Substitutions in a minibinder against a Mobiluncus mulieris protein

Our target is the putative host cell surface-exposed lipoprotein Ltp-like HTH region domain-containing protein from Mobiluncus mulieris.

The target sequence, possibly one domain of the protein: MPDATVQAAATGVVPQPAQPTQPAQPKPQPKQQPQQPQQTKPNTVAPFQTRLTPQSSQECRNAIERAKSYNEWSHMSRQGLFRQLTSQYGERFSADAAGCALNNLQINYTLNALKSAQSYNEWSHMSKQGLYDQLVSEHGDNFTKEEAWWAVENLKADWNFNALESAKRYYLEMHMSKNAVYEQLISQYGGKFTKEQAHYAISQL

The starting binder: MRRVGPGYAELARMAKEDPFFRFKYERTEEAKRRLREAGLDDLVEELERIVDKYPGISMATLEAYLEAAER

The predicted pose of the binder on its target:
Amino acid sequence: MPDATVQAAATGVVPQPAQPTQPAQPKPQPKQQPQQPQQTKPNTVAPFQTRLTPQSSQECRNAIERAKSYNEWSHMSRQGLFRQLTSQYGERFSADAAGCALNNLQINYTLNALKSAQSYNEWSHMSKQGLYDQLVSEHGDNFTKEEAWWAVENLKADWNFNALESAKRYYLEMHMSKNAVYEQLISQYGGKFTKEQAHYAISQL
Amino acid sequence: MRRVGPGYAELARMAKEDPFFRFKYERTEEAKRRLREAGLDDLVEELERIVDKYPGISMATLEAYLEAAER
């Protein structure tokens, strides 16, 4: 019985310009620091996978290379990276291949949480609580609670400065009143700054 | 009070400077566009509220909205 045909269940073959996972803008990477050495060697790793299964397959090797590329600039959590590798809107690797890749890489996700926190602190000026919530949320970066807690405790940040920068955006760019800015800064659905930080920020407008 | 915070405006601003946030911003805008084309404006508003709260929105969340747009 020849099985010749594999009538692909074509679903809309439309060429999904699906974002190649290549980030669209290949600007020179900012000088990223490699992850802190967690005592792993930077060499390529697994030089001799003697298994005959997915860890040595070409698909796993491809997923490894894609994961390394993401980790150079995106600082993802393990869950976030796994989803980026498997999503039909991402790299579309099988779950087995993505799992193979992440099990064969020595990524320091705790350091990634800190690097993500540093980016948020530099560009978004979040409060400490808002940043923690962003890092742990499954709608956000999906770090573990331990990774996120360590990141915000070890981040060098000036939370008063962050409150002021947020206040300036509310006040000058969104044209809110000072009373509304204060409420937005402390809101549990907004800035999540402490009242002391919000008072400081308002006093400097 | 329209939104609980300016998180999406922050994402759009960060996207100009950082490819990590640009990637998330572009995927979010694509999801919103597809939802609008599907007539699912309530879901666009919901997605915008999530991004206001979590400007680093996850791929899994975006997938759910993209799937809804495809029915």

Every structure and binding outcome we discuss is computed, and none is measured.

1. If we put tyrosine in place of Lys24 and phenylalanine in place of Glu63, binding is predicted to be far poorer than for the starting design, our first baseline. Binder Glu63, in helix 4, hydrogen bonds to target Ser87 and lies against target Tyr89, while Lys24, in helix 2, has no regular partner. Phenylalanine cannot make that hydrogen bond, but the variant has no reliable placement, and either substitution could be responsible.

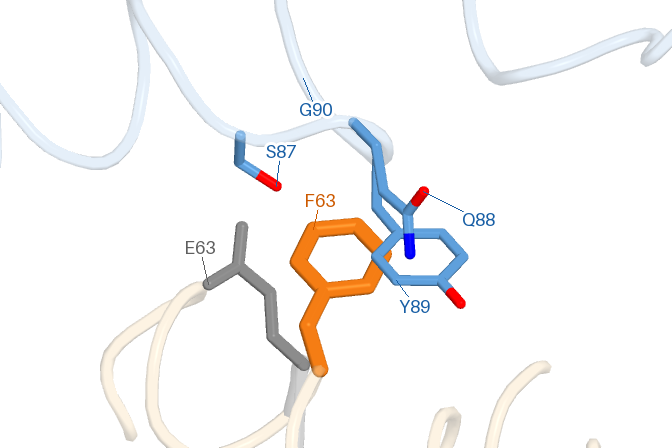
Phenylalanine (orange) in place of Glu63 (gray), overlaid on the earlier pose, with target Ser87 and Tyr89 in blue. Each close-up shows one of several predicted models, with close polar atoms joined by dashes; the text goes by what most predictions agree on, which may be fewer bonds.

2. Should the binder carry tryptophan in place of Leu66, its predicted affinity will probably fall. This helix 4 leucine rests against target Tyr89. A bulky indole may fit less well there, although the modelled complex is too uncertain to show it. We keep leucine.

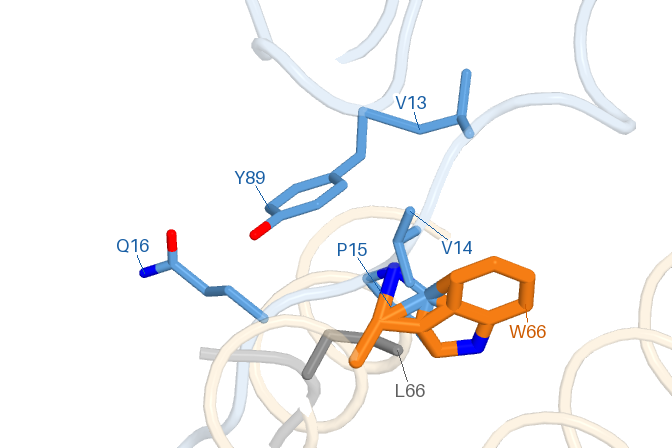
Tryptophan in place of Leu66, with target Tyr89 and Val13 through Gln16.

3. The predicted outcome for threonine in place of Arg22 and aspartate in place of Glu67, compared with the baseline, is a loss. Binder Arg22, in helix 2, makes no lasting target contact, and Glu67, in helix 4, only grazes target Gln88 and Tyr89. These contacts do not explain the loss, and the variant's position is unclear. Neither substitution stays.

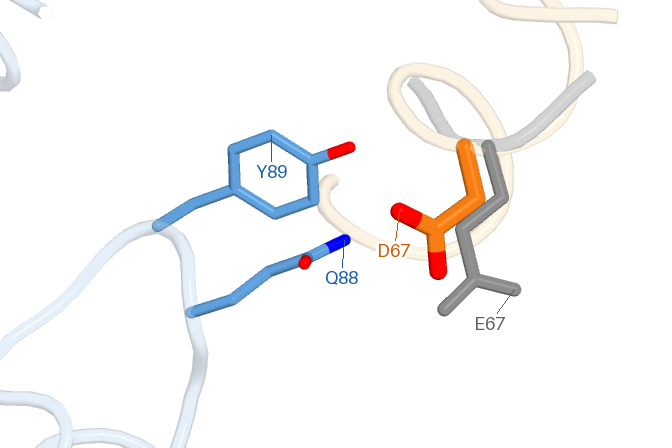
Aspartate in place of Glu67, overlaid on the earlier pose, with target Gln88 and Tyr89.

4. According to the prediction, leucine in place of Phe21 makes the binder far worse at holding the target. In the baseline, this helix 2 ring sits against target Tyr120; with leucine, no dependable complex emerges. Since leucine is also hydrophobic, we can infer that the size or flat face of the ring matters. Phenylalanine stays.

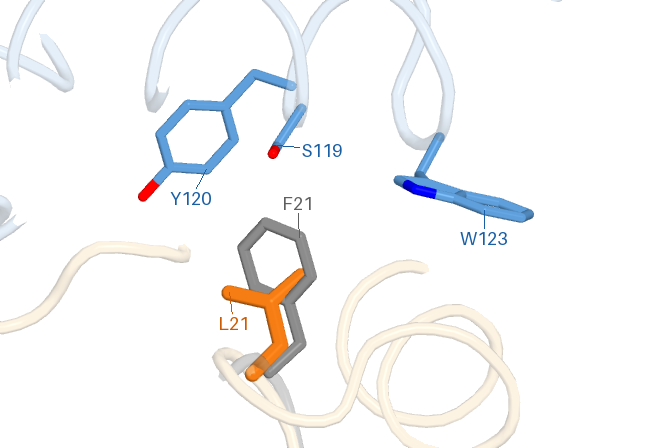
Leucine in place of Phe21, overlaid on the earlier pose, with target Tyr120 and Trp123.

5. With arginine in place of Glu17 and aspartate in place of Glu67, modelled binding moves neither up nor down to any real extent. Binder Arg17, in helix 1, leans on target Trp123 as glutamate does. Binder Asp67 turns a glancing contact with target Gln88 and Tyr89 into hydrogen bonds, but the binder shifts and its Ala60 leaves target Arg83. Gains and losses may cancel, and the baseline stands.

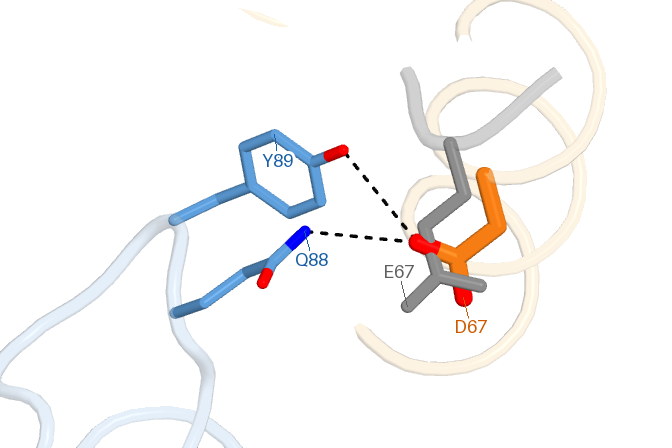
Aspartate in place of Glu67, with target Gln88 and Tyr89.

6. For threonine in place of Gly5 and tyrosine in place of Glu63, the computed call is improved binding. The binder repositions, and its Thr5, in a loop, just brushes target Met174. Binder Tyr63 gives up glutamate's hydrogen bond to target Ser87, but bonds to target Gln84 and the backbone of Tyr89 while nestling against all of these residues. A ring with a polar tip plausibly suits this patch, though the step does not separate the two substitutions. Both enter the baseline.

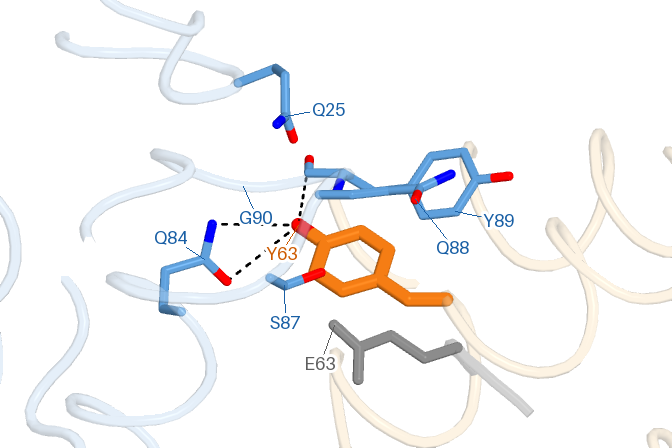
Tyrosine in place of Glu63, with target Gln84, Ser87, Tyr89 and Gly90.

7. If we put lysine in place of Glu17, binding is expected to be better than the baseline's. Both side chains lie against target Trp123, but the binder moves and its Phe23 now meets target Trp73. An electron-rich indole may prefer a neighbour without negative charge, and the added contact may help. Arginine brings no net gain in step 5, but there it has a companion substitution and a different baseline. We carry lysine forward.

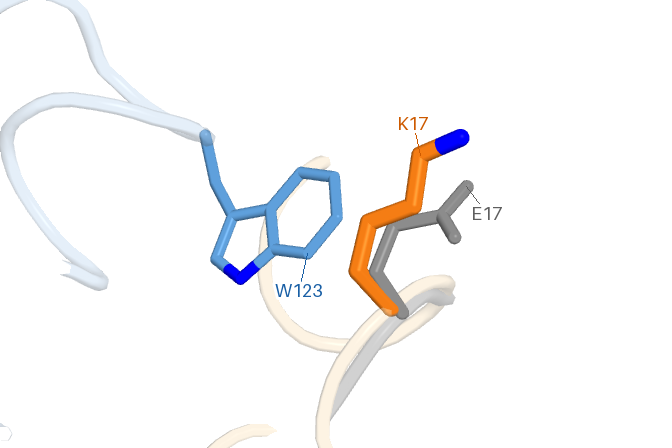
Lysine in place of Glu17, with the old binder overlaid on the new pose beside target Trp123.

8. Should the binder carry serine in place of Phe20 and proline in place of Leu66, its predicted affinity will fall steeply. Binder Phe20, in helix 2, covers target Trp73, Ser74 and Met76, and Leu66 meets target Tyr89. Serine removes a broad nonpolar surface, while proline may disrupt helix 4. Either could explain why the variant finds no convincing fit, and we drop both.

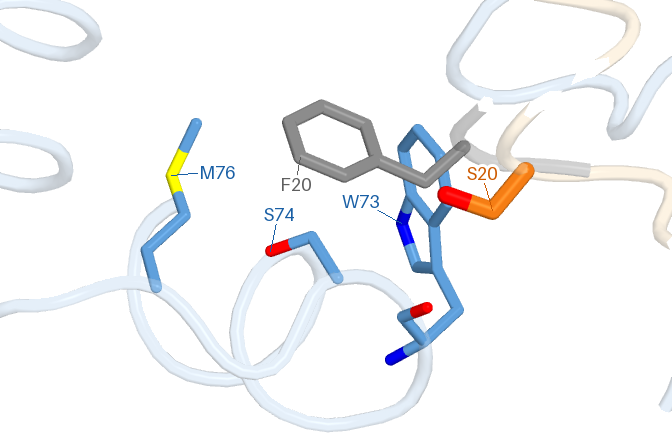
Serine in place of Phe20, overlaid on the earlier pose, with target Trp73, Ser74 and Met76.

9. The predicted outcome for leucine in place of Lys17 and methionine in place of Phe23 is a gain over the baseline. Binder Leu17 keeps the contact with target Trp123, whereas Met23, in helix 2, only skims target Trp73. As the binder resettles, its Asp18 and Phe21 also reach target Trp123, and its Glu10 recovers the starting design's salt bridge to target Arg169. Position 17 apparently needs no positive charge, and hydrocarbon against the indole may be what counts. We cannot divide the credit, and both substitutions join the baseline.

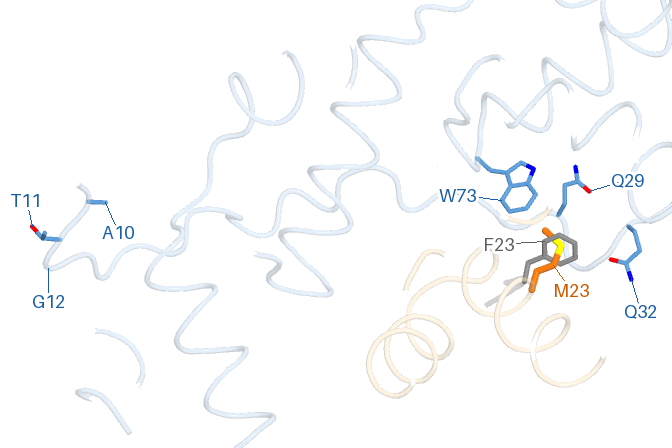
Methionine in place of Phe23, with target residues including Trp73.

10. According to the prediction, serine in place of Arg13 together with aspartate in place of Met59 leaves the binder much less able to hold the target. Binder Arg13, in helix 1, hydrogen bonds to the backbone of target Trp123 and lies along target Arg169 despite their like charges. Binder Met59, in helix 4, scarcely reaches target Gln84. Serine is probably too short for that backbone bond, and aspartate may add its own cost, but we have no trustworthy complex to check. Neither is kept.

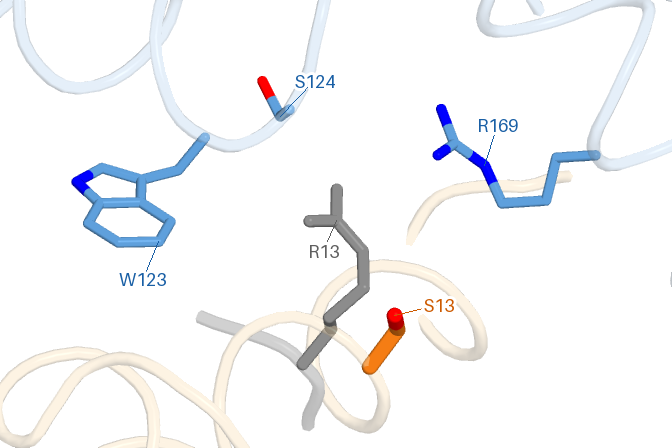
Serine in place of Arg13, with target Trp123, Ser124 and Arg169.

11. With tyrosine in place of Phe21 and valine in place of Glu67, modelled binding moves sharply downward. Binder Phe21 now contacts target Tyr120 and Trp123, while Glu67 remains at the fringe of target Gln88 and Tyr89. The added hydroxyl may be hard to accommodate, or branched valine may weaken helix 4. The variant's docking is too uncertain to decide, so the baseline holds.

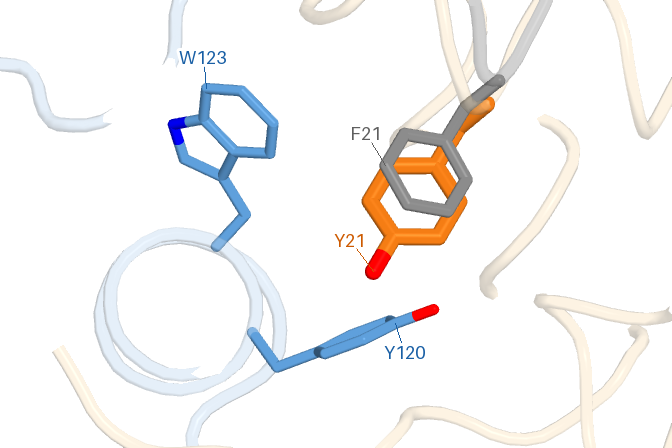
Tyrosine in place of Phe21, overlaid on the earlier pose, with target Tyr120 and Trp123.

12. For leucine in place of Met23 and threonine in place of Tyr54, the computed call is greatly weakened binding, with no well-defined placement. Binder Met23 has only a marginal contact with target Trp73, but Tyr54, in a loop, spreads across target Asp133, Gln134, Ser137 and His139. Threonine is unlikely to span that surface, making it the likelier cause, though it is not tested alone. We discard both.

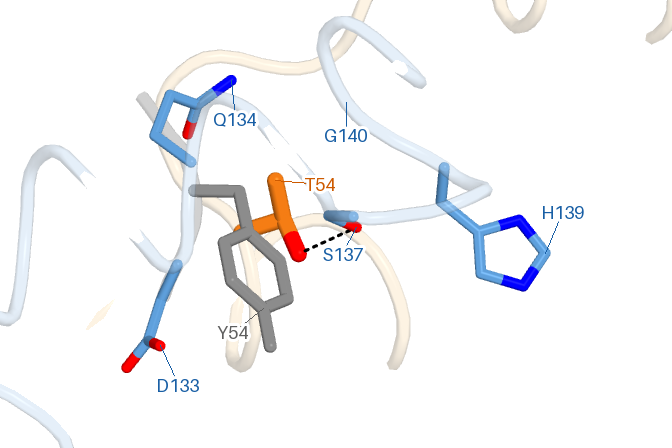
Threonine in place of Tyr54, with target Asp133, Gln134, Ser137 and His139.

13. If we put histidine in place of both Pro55 and Ser58, binding is predicted to be much poorer. In this binder loop, Pro55 rests on target Met126, and Ser58 tucks against target His139 and Gly140, with a backbone-to-backbone hydrogen bond to His139. Larger side chains could prevent that close approach, and losing proline could loosen the loop. The variant cannot be placed with confidence, and we keep the original loop.

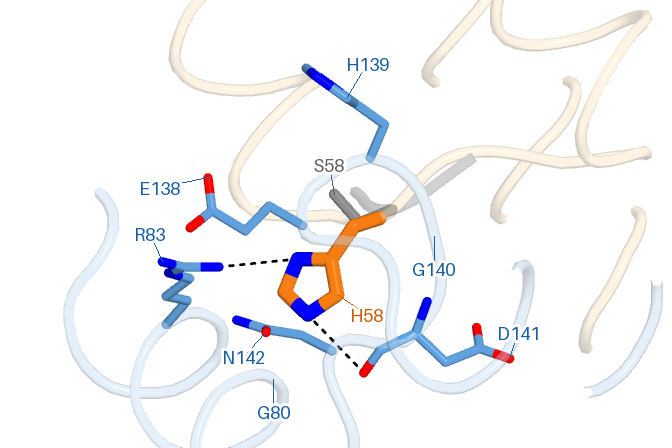
Histidine in place of Ser58, with target Arg83, Glu138, His139 and Gly140.

14. Should the binder carry phenylalanine in place of Met14 and asparagine in place of Thr61, its expected affinity will fall far below the baseline's. Binder Met14, in helix 1, touches target Tyr120, and Thr61, in helix 4, hydrogen bonds to target His139. A rigid ring might crowd the first site, and asparagine might miss the bond at the second. No credible arrangement emerges to tell us which, and neither goes forward.

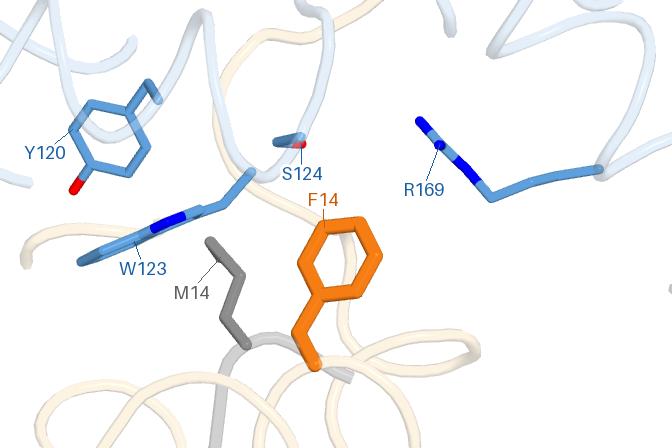
Phenylalanine in place of Met14, overlaid on the earlier pose, with target Tyr120 and Trp123.

15. The predicted outcome for leucine in place of Phe21 and glutamate in place of Tyr63 is a large loss, leaving the binder's position unresolved. The pair removes one ring from target Tyr120 and Trp123, and another from target Gln84, Ser87, Tyr89 and Gly90, along with its hydrogen bond to Gln84. Leucine alone is very costly in step 4, so we cannot judge the separate worth of binder Tyr63. The baseline remains.

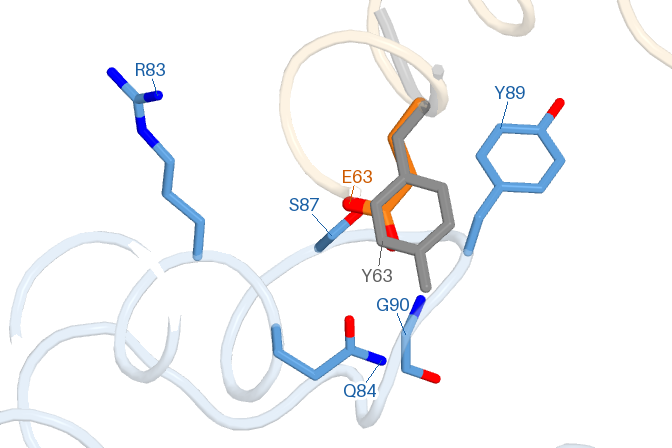
Glutamate in place of Tyr63, overlaid on the earlier pose, with target Gln84, Ser87, Tyr89 and Gly90.

The best design overall comes from step 9. It differs from the start by carrying Thr5, Leu17, Met23 and Tyr63, and it is predicted to bind far better, through a confidently modelled interface.

Its sequence: MRRVTPGYAELARMAKLDPFFRMKYERTEEAKRRLREAGLDDLVEELERIVDKYPGISMATLYAYLEAAER

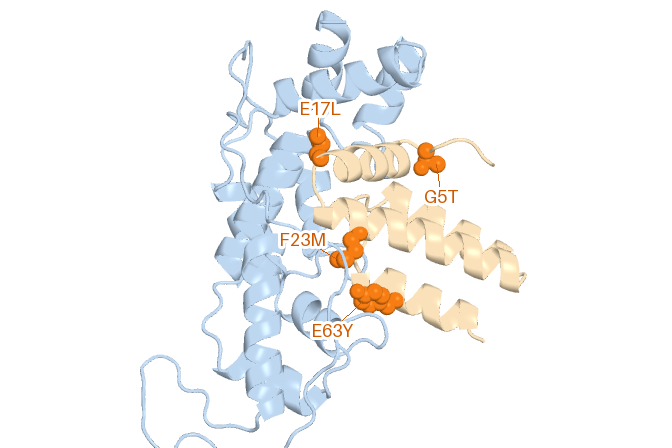
The whole final complex, with the target in pale blue, the binder in pale orange and the substituted side chains as orange spheres.

So what does this target want? The predictions favor covering its aromatic residues with nonpolar side chains: binder Phe20 on target Trp73, binder Met14 and Phe21 on target Tyr120, and binder Leu17 on target Trp123. The best-ranked designs also pair Thr5 with Tyr63, whose ring lies on target Tyr89 while it hydrogen bonds to target Gln84.

They further favor keeping binder Tyr54, Pro55, a small Ser58 and a hydrogen-bonding Thr61 against the target surface around Met126, Gln134 and His139, and a long donor at binder position 13. That evidence comes from paired substitutions, so individual roles remain inferred. The single substitutions argue against leucine at binder position 21, glutamate at 17 and probably tryptophan at 66. More tentatively, the predictions discourage shrinking the interface rings, crowding the loop or putting proline into helix 4.